The surface this nanobody covers on its target, Toxin Doc from Bacillota, is formed by a helix near the start of the chain, a second helix from much further along, and their adjoining loops. Leucines and methionines lie there among charged and polar side chains.

Target sequence: MKRLTRHQVLRLHTMLINETGGCYGLRDEGLLDSALNAPFQSFDGEDLYQTVPAKAARLGFSLINNHAFIDGNKRIGILVMLTFLEMNGFTPDCTDDELIQLGLQLAAGQMDDRQLLDWIIDHV

Starting nanobody sequence: QVQLVETGGGLVQPGGSLRLSCTASGFTSISGIMTWYRQAPGKQRELVAVIADILDLTNYTDSVRGRFTISRDNTKNMVYLQMNSLKPEDTAVYYCNVLLSSSWGQGTQVTVSS

The two are predicted to dock like this:
Amino acid sequence: MKRLTRHQVLRLHTMLINETGGCYGLRDEGLLDSALNAPFQSFDGEDLYQTVPAKAARLGFSLINNHAFIDGNKRIGILVMLTFLEMNGFTPDCTDDELIQLGLQLAAGQMDDRQLLDWIIDHV
Amino acid sequence: QVQLVETGGGLVQPGGSLRLSCTASGFTSISGIMTWYRQAPGKQRELVAVIADILDLTNYTDSVRGRFTISRDNTKNMVYLQMNSLKPEDTAVYYCNVLLSSSWGQGTQVTVSS
Repeated sequence: MKRLTRHQVLRLHTMLINETGGCYGLRDEGLLDSALNAPFQSFDGEDLYQTVPAKAARLGFSLINNHAFIDGNKRIGILVMLTFLEMNGFTPDCTDDELIQLGLQLAAGQMDDRQLLDWIIDHV
Repeated sequence: QVQLVETGGGLVQPGGSLRLSCTASGFTSISGIMTWYRQAPGKQRELVAVIADILDLTNYTDSVRGRFTISRDNTKNMVYLQMNSLKPEDTAVYYCNVLLSSSWGQGTQVTVSS
């Protein structure tokens, strides 16, 4: 399973800000590391998130809600989630409007990572 | 709208090689991720290889790993699929696409036949 490192996510964030605007910068390195590690946590030898879509949902949710970046936390969370899916054999298919609504719902606390998993399953 | 042009397909014998090329235009640079897919008659389109150049990452479906190589030439905006040790089961129309594009090119036919 291909896994995105901190450096790779930072490069994606810089690219995202260059292309779509906003402020560069990582506000809290620990919050970023927490978000990147959450999908791969285990308990008693069993992964908490067992499938690629489940890991992707946790990844996107945690990046958006941990708020590790100065700007673009919604955008980077969705981009990293979609990138992780494609790199691991799941091709997402959705419109720009669907992504905007997804980001708004996640940031407003209206969608948890289980509901995000359902969304992913409907769009891969 | 993204426009995708695939070239380089053809008829080859088992064990042969082909190099496919992909040009993508009309897309934003928000996604640097390019993927090759293939579709055999009567089957669903399947992912073959993916490249995320900004991440220094590639991946392959298991059936082509070690035989196919995806690469990118950023100076020419070209993505390639080098296909070696071709097998009859690789026969398909091959497509390239970028992450989140709903538009598809015509594809390029690869036929591996004795």

Residues are numbered sequentially along each chain, not by an antibody scheme. All structures and effects described here come from computation on modelled interfaces, and none from experiment. Each trial makes one substitution in the parent, the best design so far.

What happens when L57I swaps leucine for its isomer in the binder's CDR2? Predicted affinity decreases sharply. L57 rests against target Q8 and M87, whereas the variant cannot be placed reliably on the target. Isoleucine branches at the beta carbon, next to the backbone, and that shape may fit poorly here.

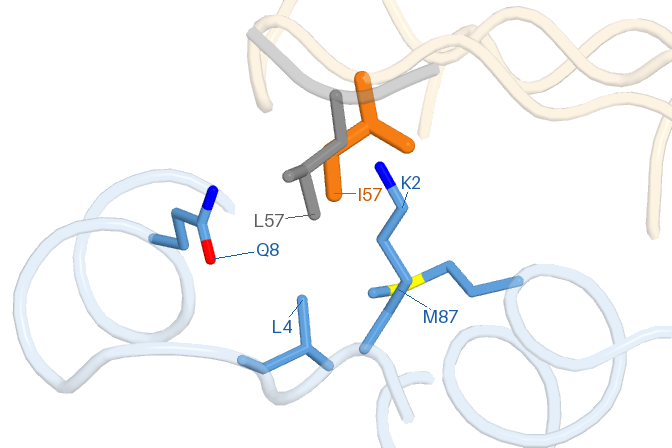
L57I is shown with the old side chain in gray, the new one in orange, and target K2, L4, Q8 and M87 in blue. The close-ups each come from a single predicted structure, whose polar contacts are dashed; only those that persist from model to model count as bonds in the text.

How does L99V, in CDR3, fare? It is predicted to be very damaging. The binder's L99 touches target L82, E86 and P92. With valine no dependable complex emerges, perhaps because the shorter side chain cannot span those residues.

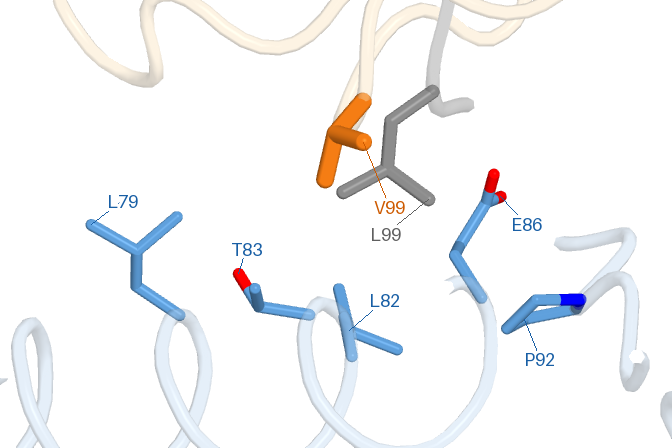
L99V is shown near target L82, E86 and P92.

What does N59A do in CDR2? Computed binding goes down steeply. N59 lies against target K2 and hydrogen bonds to the backbone of target M87. An alanine side chain cannot make that bond, which may be why the variant's placement is uncertain.

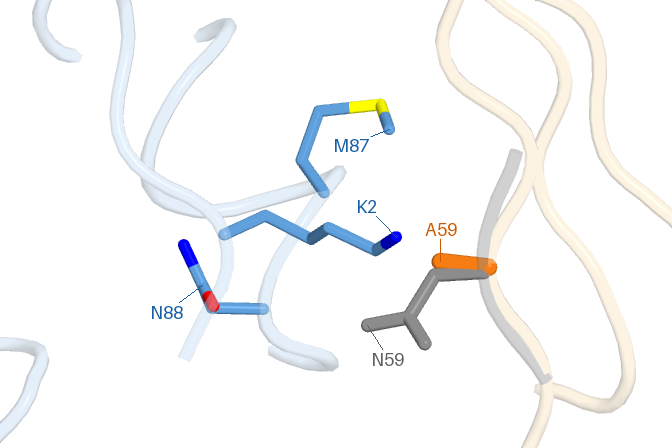
N59A is laid onto the parent's pose beside target K2, M87 and N88.

What follows from V50Y, also in CDR2? The predicted effect is strongly negative. V50 contacts target M87, and the variant has no convincing bound arrangement. A tyrosine ring may need more room than this spot offers.

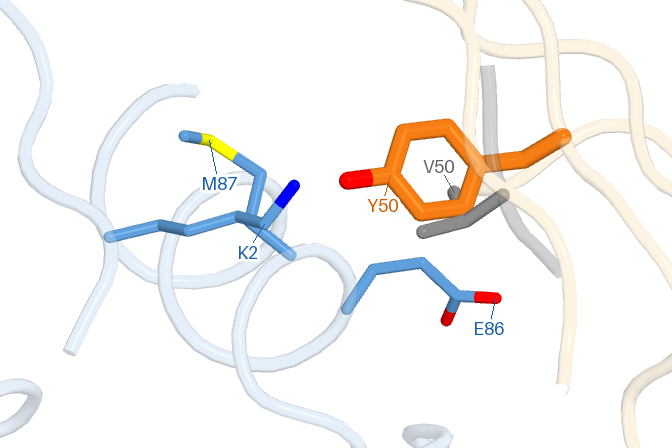
V50Y appears with target K2, E86 and M87.

Does L100W change how CDR3 performs? It is expected to hurt badly. L100 makes nonpolar contact with target L82 and P92. Tryptophan is also hydrophobic but much larger, so crowding is plausible, though the model is too uncertain to show it.

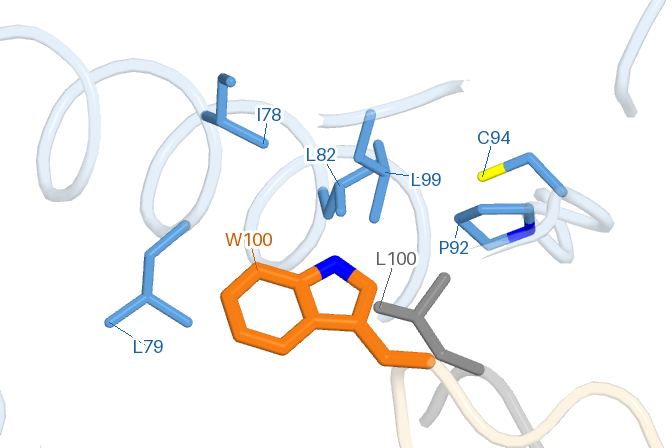
L100W is shown among target residues including L79, L82, P92 and C94.

How does L99I compare with the parent? Predicted affinity decreases greatly, and the binder's position becomes unclear. Since isoleucine matches leucine in size and hydrophobicity, the fit against target L82, E86 and P92 seems to depend on shape.

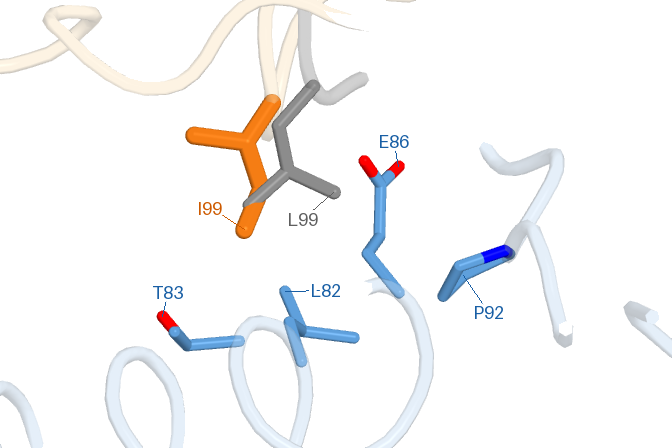
L99I is drawn with target L82, T83, E86 and P92.

What is the effect of I54F in CDR2? Computed binding goes far down. I54 leans on target M15 while its backbone hydrogen bonds to target R11. The variant gives no trustworthy contacts, but a rigid ring could shift the loop and disturb both interactions.

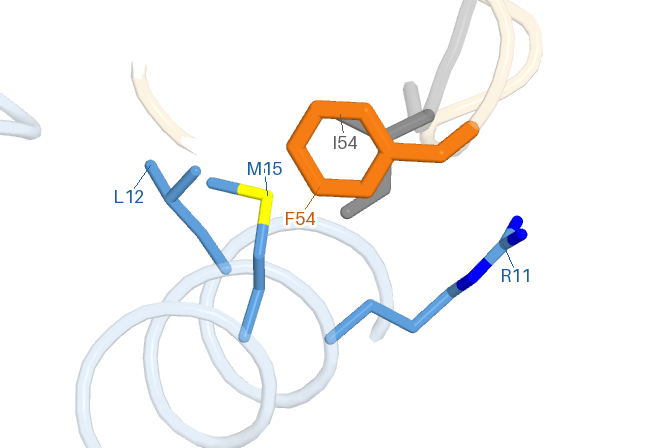
I54F appears beside target R11, L12 and M15.

What does I33Q bring to CDR1? It is predicted to be tolerated, with essentially no change. I33 sits against target T83, whereas Q33 hydrogen bonds to target E86, and the binder's I30 gains contact with target M15. The gains and the loss appear to cancel, and the parent keeps I33.

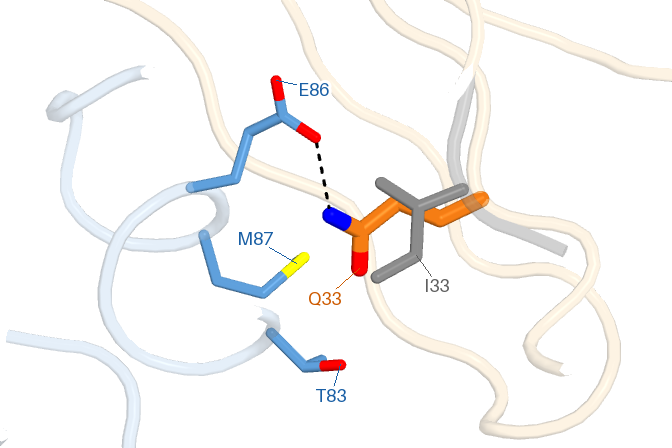
I33Q is shown with target T83, E86 and M87.

How does the design respond to N59R? The predicted effect is heavily negative, with no reliable binding mode. Arginine is probably too long to reproduce asparagine's bond to the backbone of target M87, and it brings positive charge near target K2. Losing that bond would account for the alanine result too.

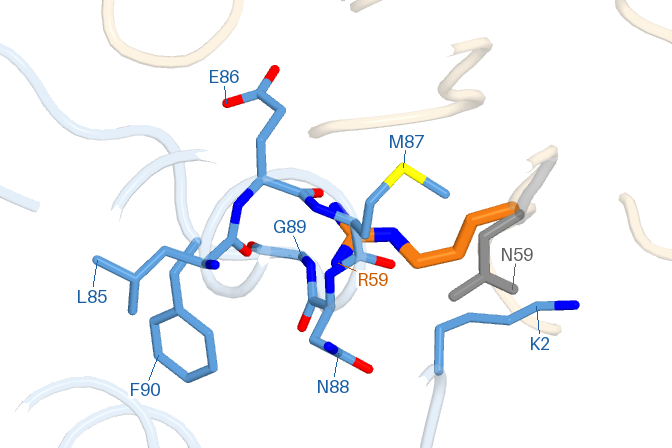
N59R is overlaid on the parent's pose near target K2, E86, M87 and N88.

Does V50M make a difference? Predicted affinity decreases markedly. Valine's contact with target M87 gives way to an ill-defined complex. Flexible methionine fares poorly just as tyrosine does, suggesting that the space suits a small side chain.

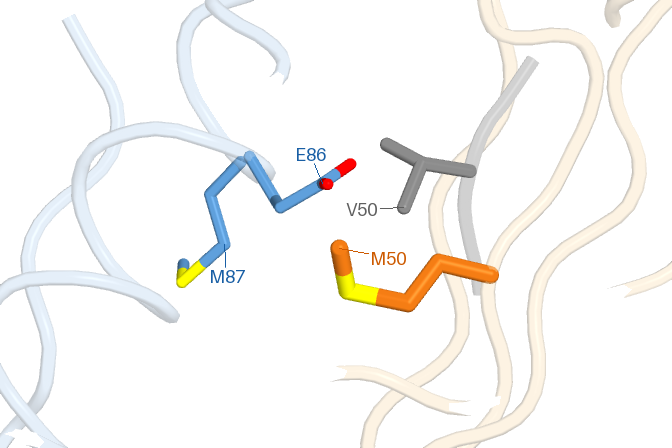
V50M is drawn beside target E86 and M87.

What comes of placing a charge in CDR3 with L99K? It is expected to hurt severely. Lysine could in principle pair with target E86, but no credible structure supports this. Its charge may be costly where leucine meets the nonpolar target residues L82 and P92.

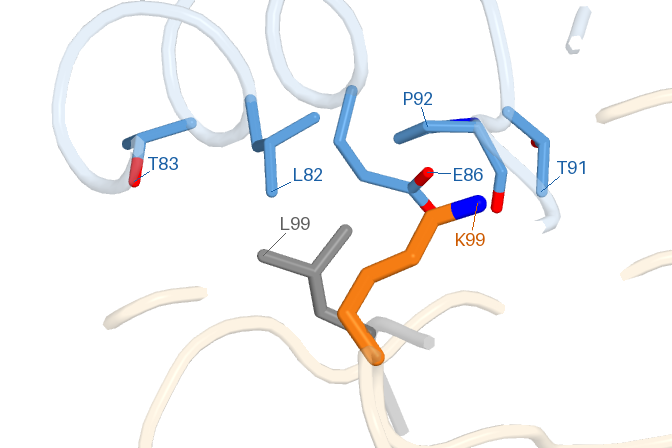
L99K is laid onto the parent's pose with target L82, E86, T91 and P92.

And S102Y, further along CDR3? Computed binding goes down a long way. S102 has no persistent contact with the target, and the tyrosine variant cannot be positioned with confidence. The contacts do not explain this result.

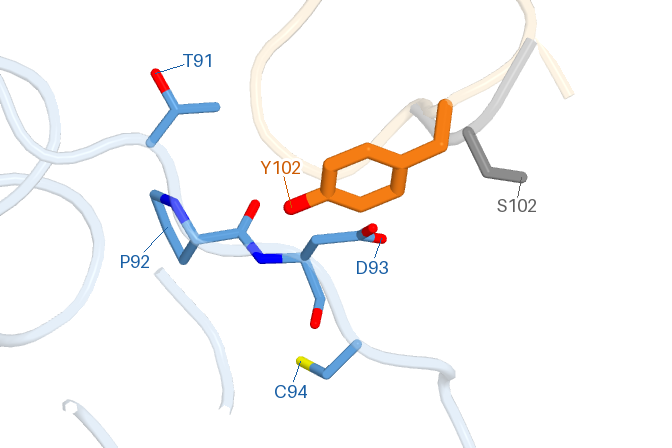
S102Y is superimposed on the parent's pose near target T91, P92, D93 and C94.

Where does L57T leave the design? Predicted affinity decreases, though less than with isoleucine. T57 keeps the contact with target M87 and adds a hydrogen bond to target K2, but loses target Q8, while the binder's I30 parts from target L16. Threonine shares isoleucine's beta branch, which may be the common difficulty.

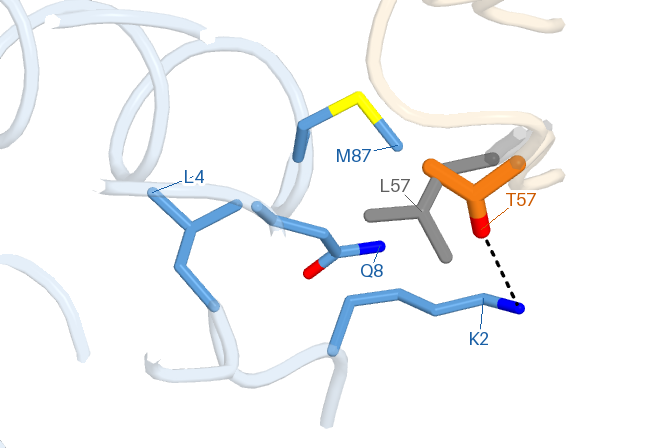
L57T appears with target K2, L4, Q8 and M87.

What about L57Q at the same position? Computed binding goes up, and this variant becomes the parent. Q57 still touches target M87, and now hydrogen bonds to target Q8 and the backbone of target R3. Nearby, the binder's I54 gains contact with target L12, and its L55 with target L4. A longer side chain without a beta branch may reach these polar partners while letting CDR2 settle closer.

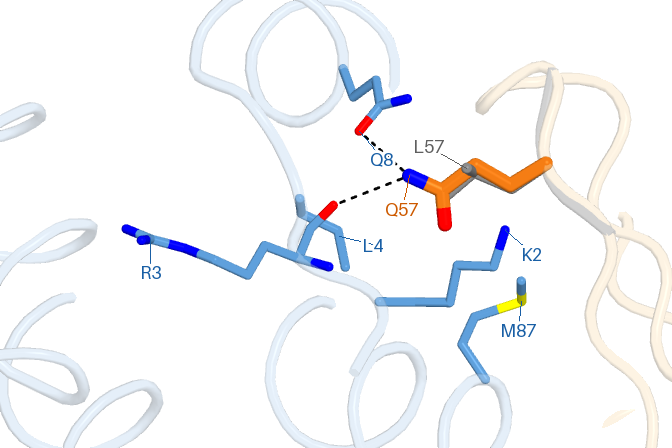
L57Q is shown with target K2, R3, L4, Q8 and M87.

How does this parent take I33R in CDR1? The substitution is predicted to be highly damaging, so I33 stays. Isoleucine meets target T83, while arginine leaves the complex unresolved despite the nearby acidic target E86. Given that glutamine is tolerated in the earlier parent, arginine's length or charge is a likelier cause than polarity alone.

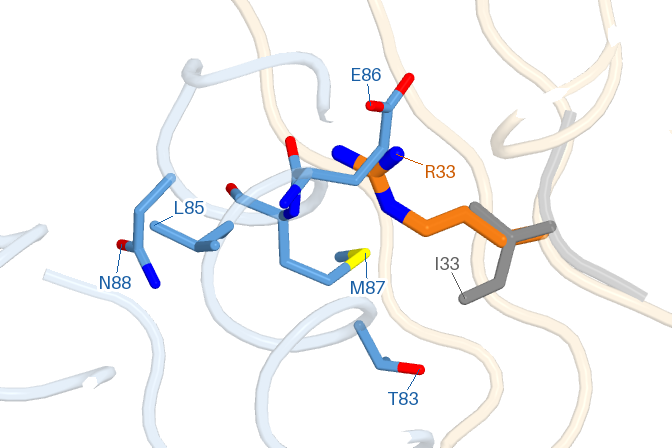
I33R is laid onto the parent's pose beside target T83, E86 and M87.

What results from L99N in CDR3? Predicted affinity decreases drastically, and the substitution is dropped. No well-defined interface replaces leucine's contacts with target L82, E86 and P92. Asparagine branches where leucine does but is polar, so the variants here together suggest that both shape and hydrophobicity matter.

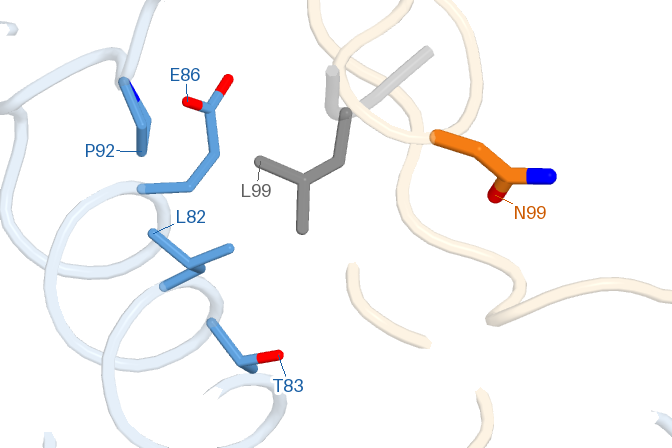
L99N is overlaid on the parent's pose with target L82, T83, E86 and P92.

What does Q57M do in CDR2? The predicted effect is positive, and the substitution is kept. M57 gives up glutamine's hydrogen bonds to target R3 and Q8, lying instead against target K2 as well as M87. The binder's I30 also gains contact with target M15. Methionine is likewise long, flexible and free of a beta branch, so that shape may matter more than the hydrogen bonds.

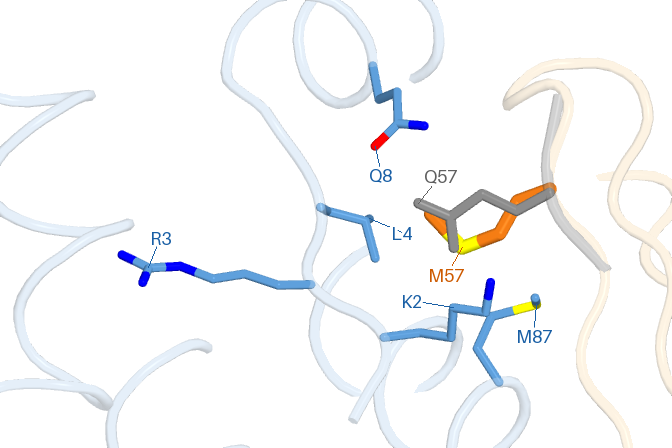
Q57M is drawn with target K2, R3, L4, Q8 and M87.

The best design overall differs from the start only by L57M, reached by way of glutamine. Its computed binding is far better than the start's, and its interface is modelled with confidence.

Final nanobody sequence: QVQLVETGGGLVQPGGSLRLSCTASGFTSISGIMTWYRQAPGKQRELVAVIADILDMTNYTDSVRGRFTISRDNTKNMVYLQMNSLKPEDTAVYYCNVLLSSSWGQGTQVTVSS

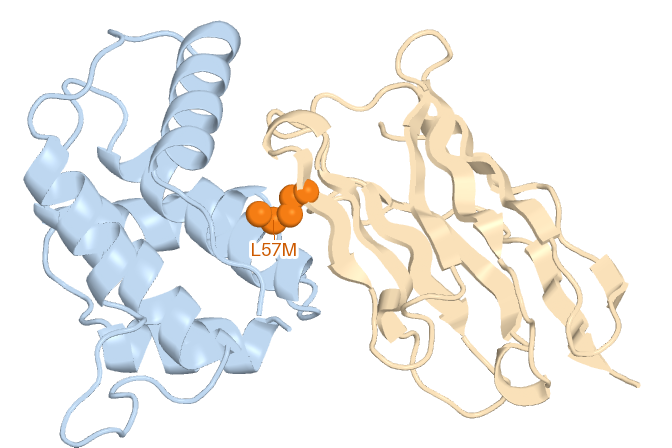
The whole final complex is shown with the target in pale blue, the binder in pale orange and the side chain changed by L57M as orange spheres.

Against this target, the predictions favor an interface carried largely by CDR2. Binder I54 and L55 supply aliphatic side chains for target L4, L12 and M15, and their backbones hydrogen bond to target R11 and Q8. Binder D56 forms a salt bridge with target R11. Position 57 does best with a long, flexible side chain beside target M87, methionine first and glutamine next. A small valine is favored at binder position 50, and at 59 an asparagine that bonds to the target backbone.

Outside CDR2, the predictions favor leucines at binder positions 99 and 100 against target L82, and accept isoleucine or glutamine at 33. Binder T35 and Y37 hydrogen bond to target E86, and I30 covers target M15, L16, E19 and T20, although no trial varies these three. The changes to avoid in the binder, as modelled, are beta branching at 57, larger side chains at 50, aromatic rings at 54, 100 or 102, arginine at 33, and replacement of N59 or L99, where even leucine's isomer is costly.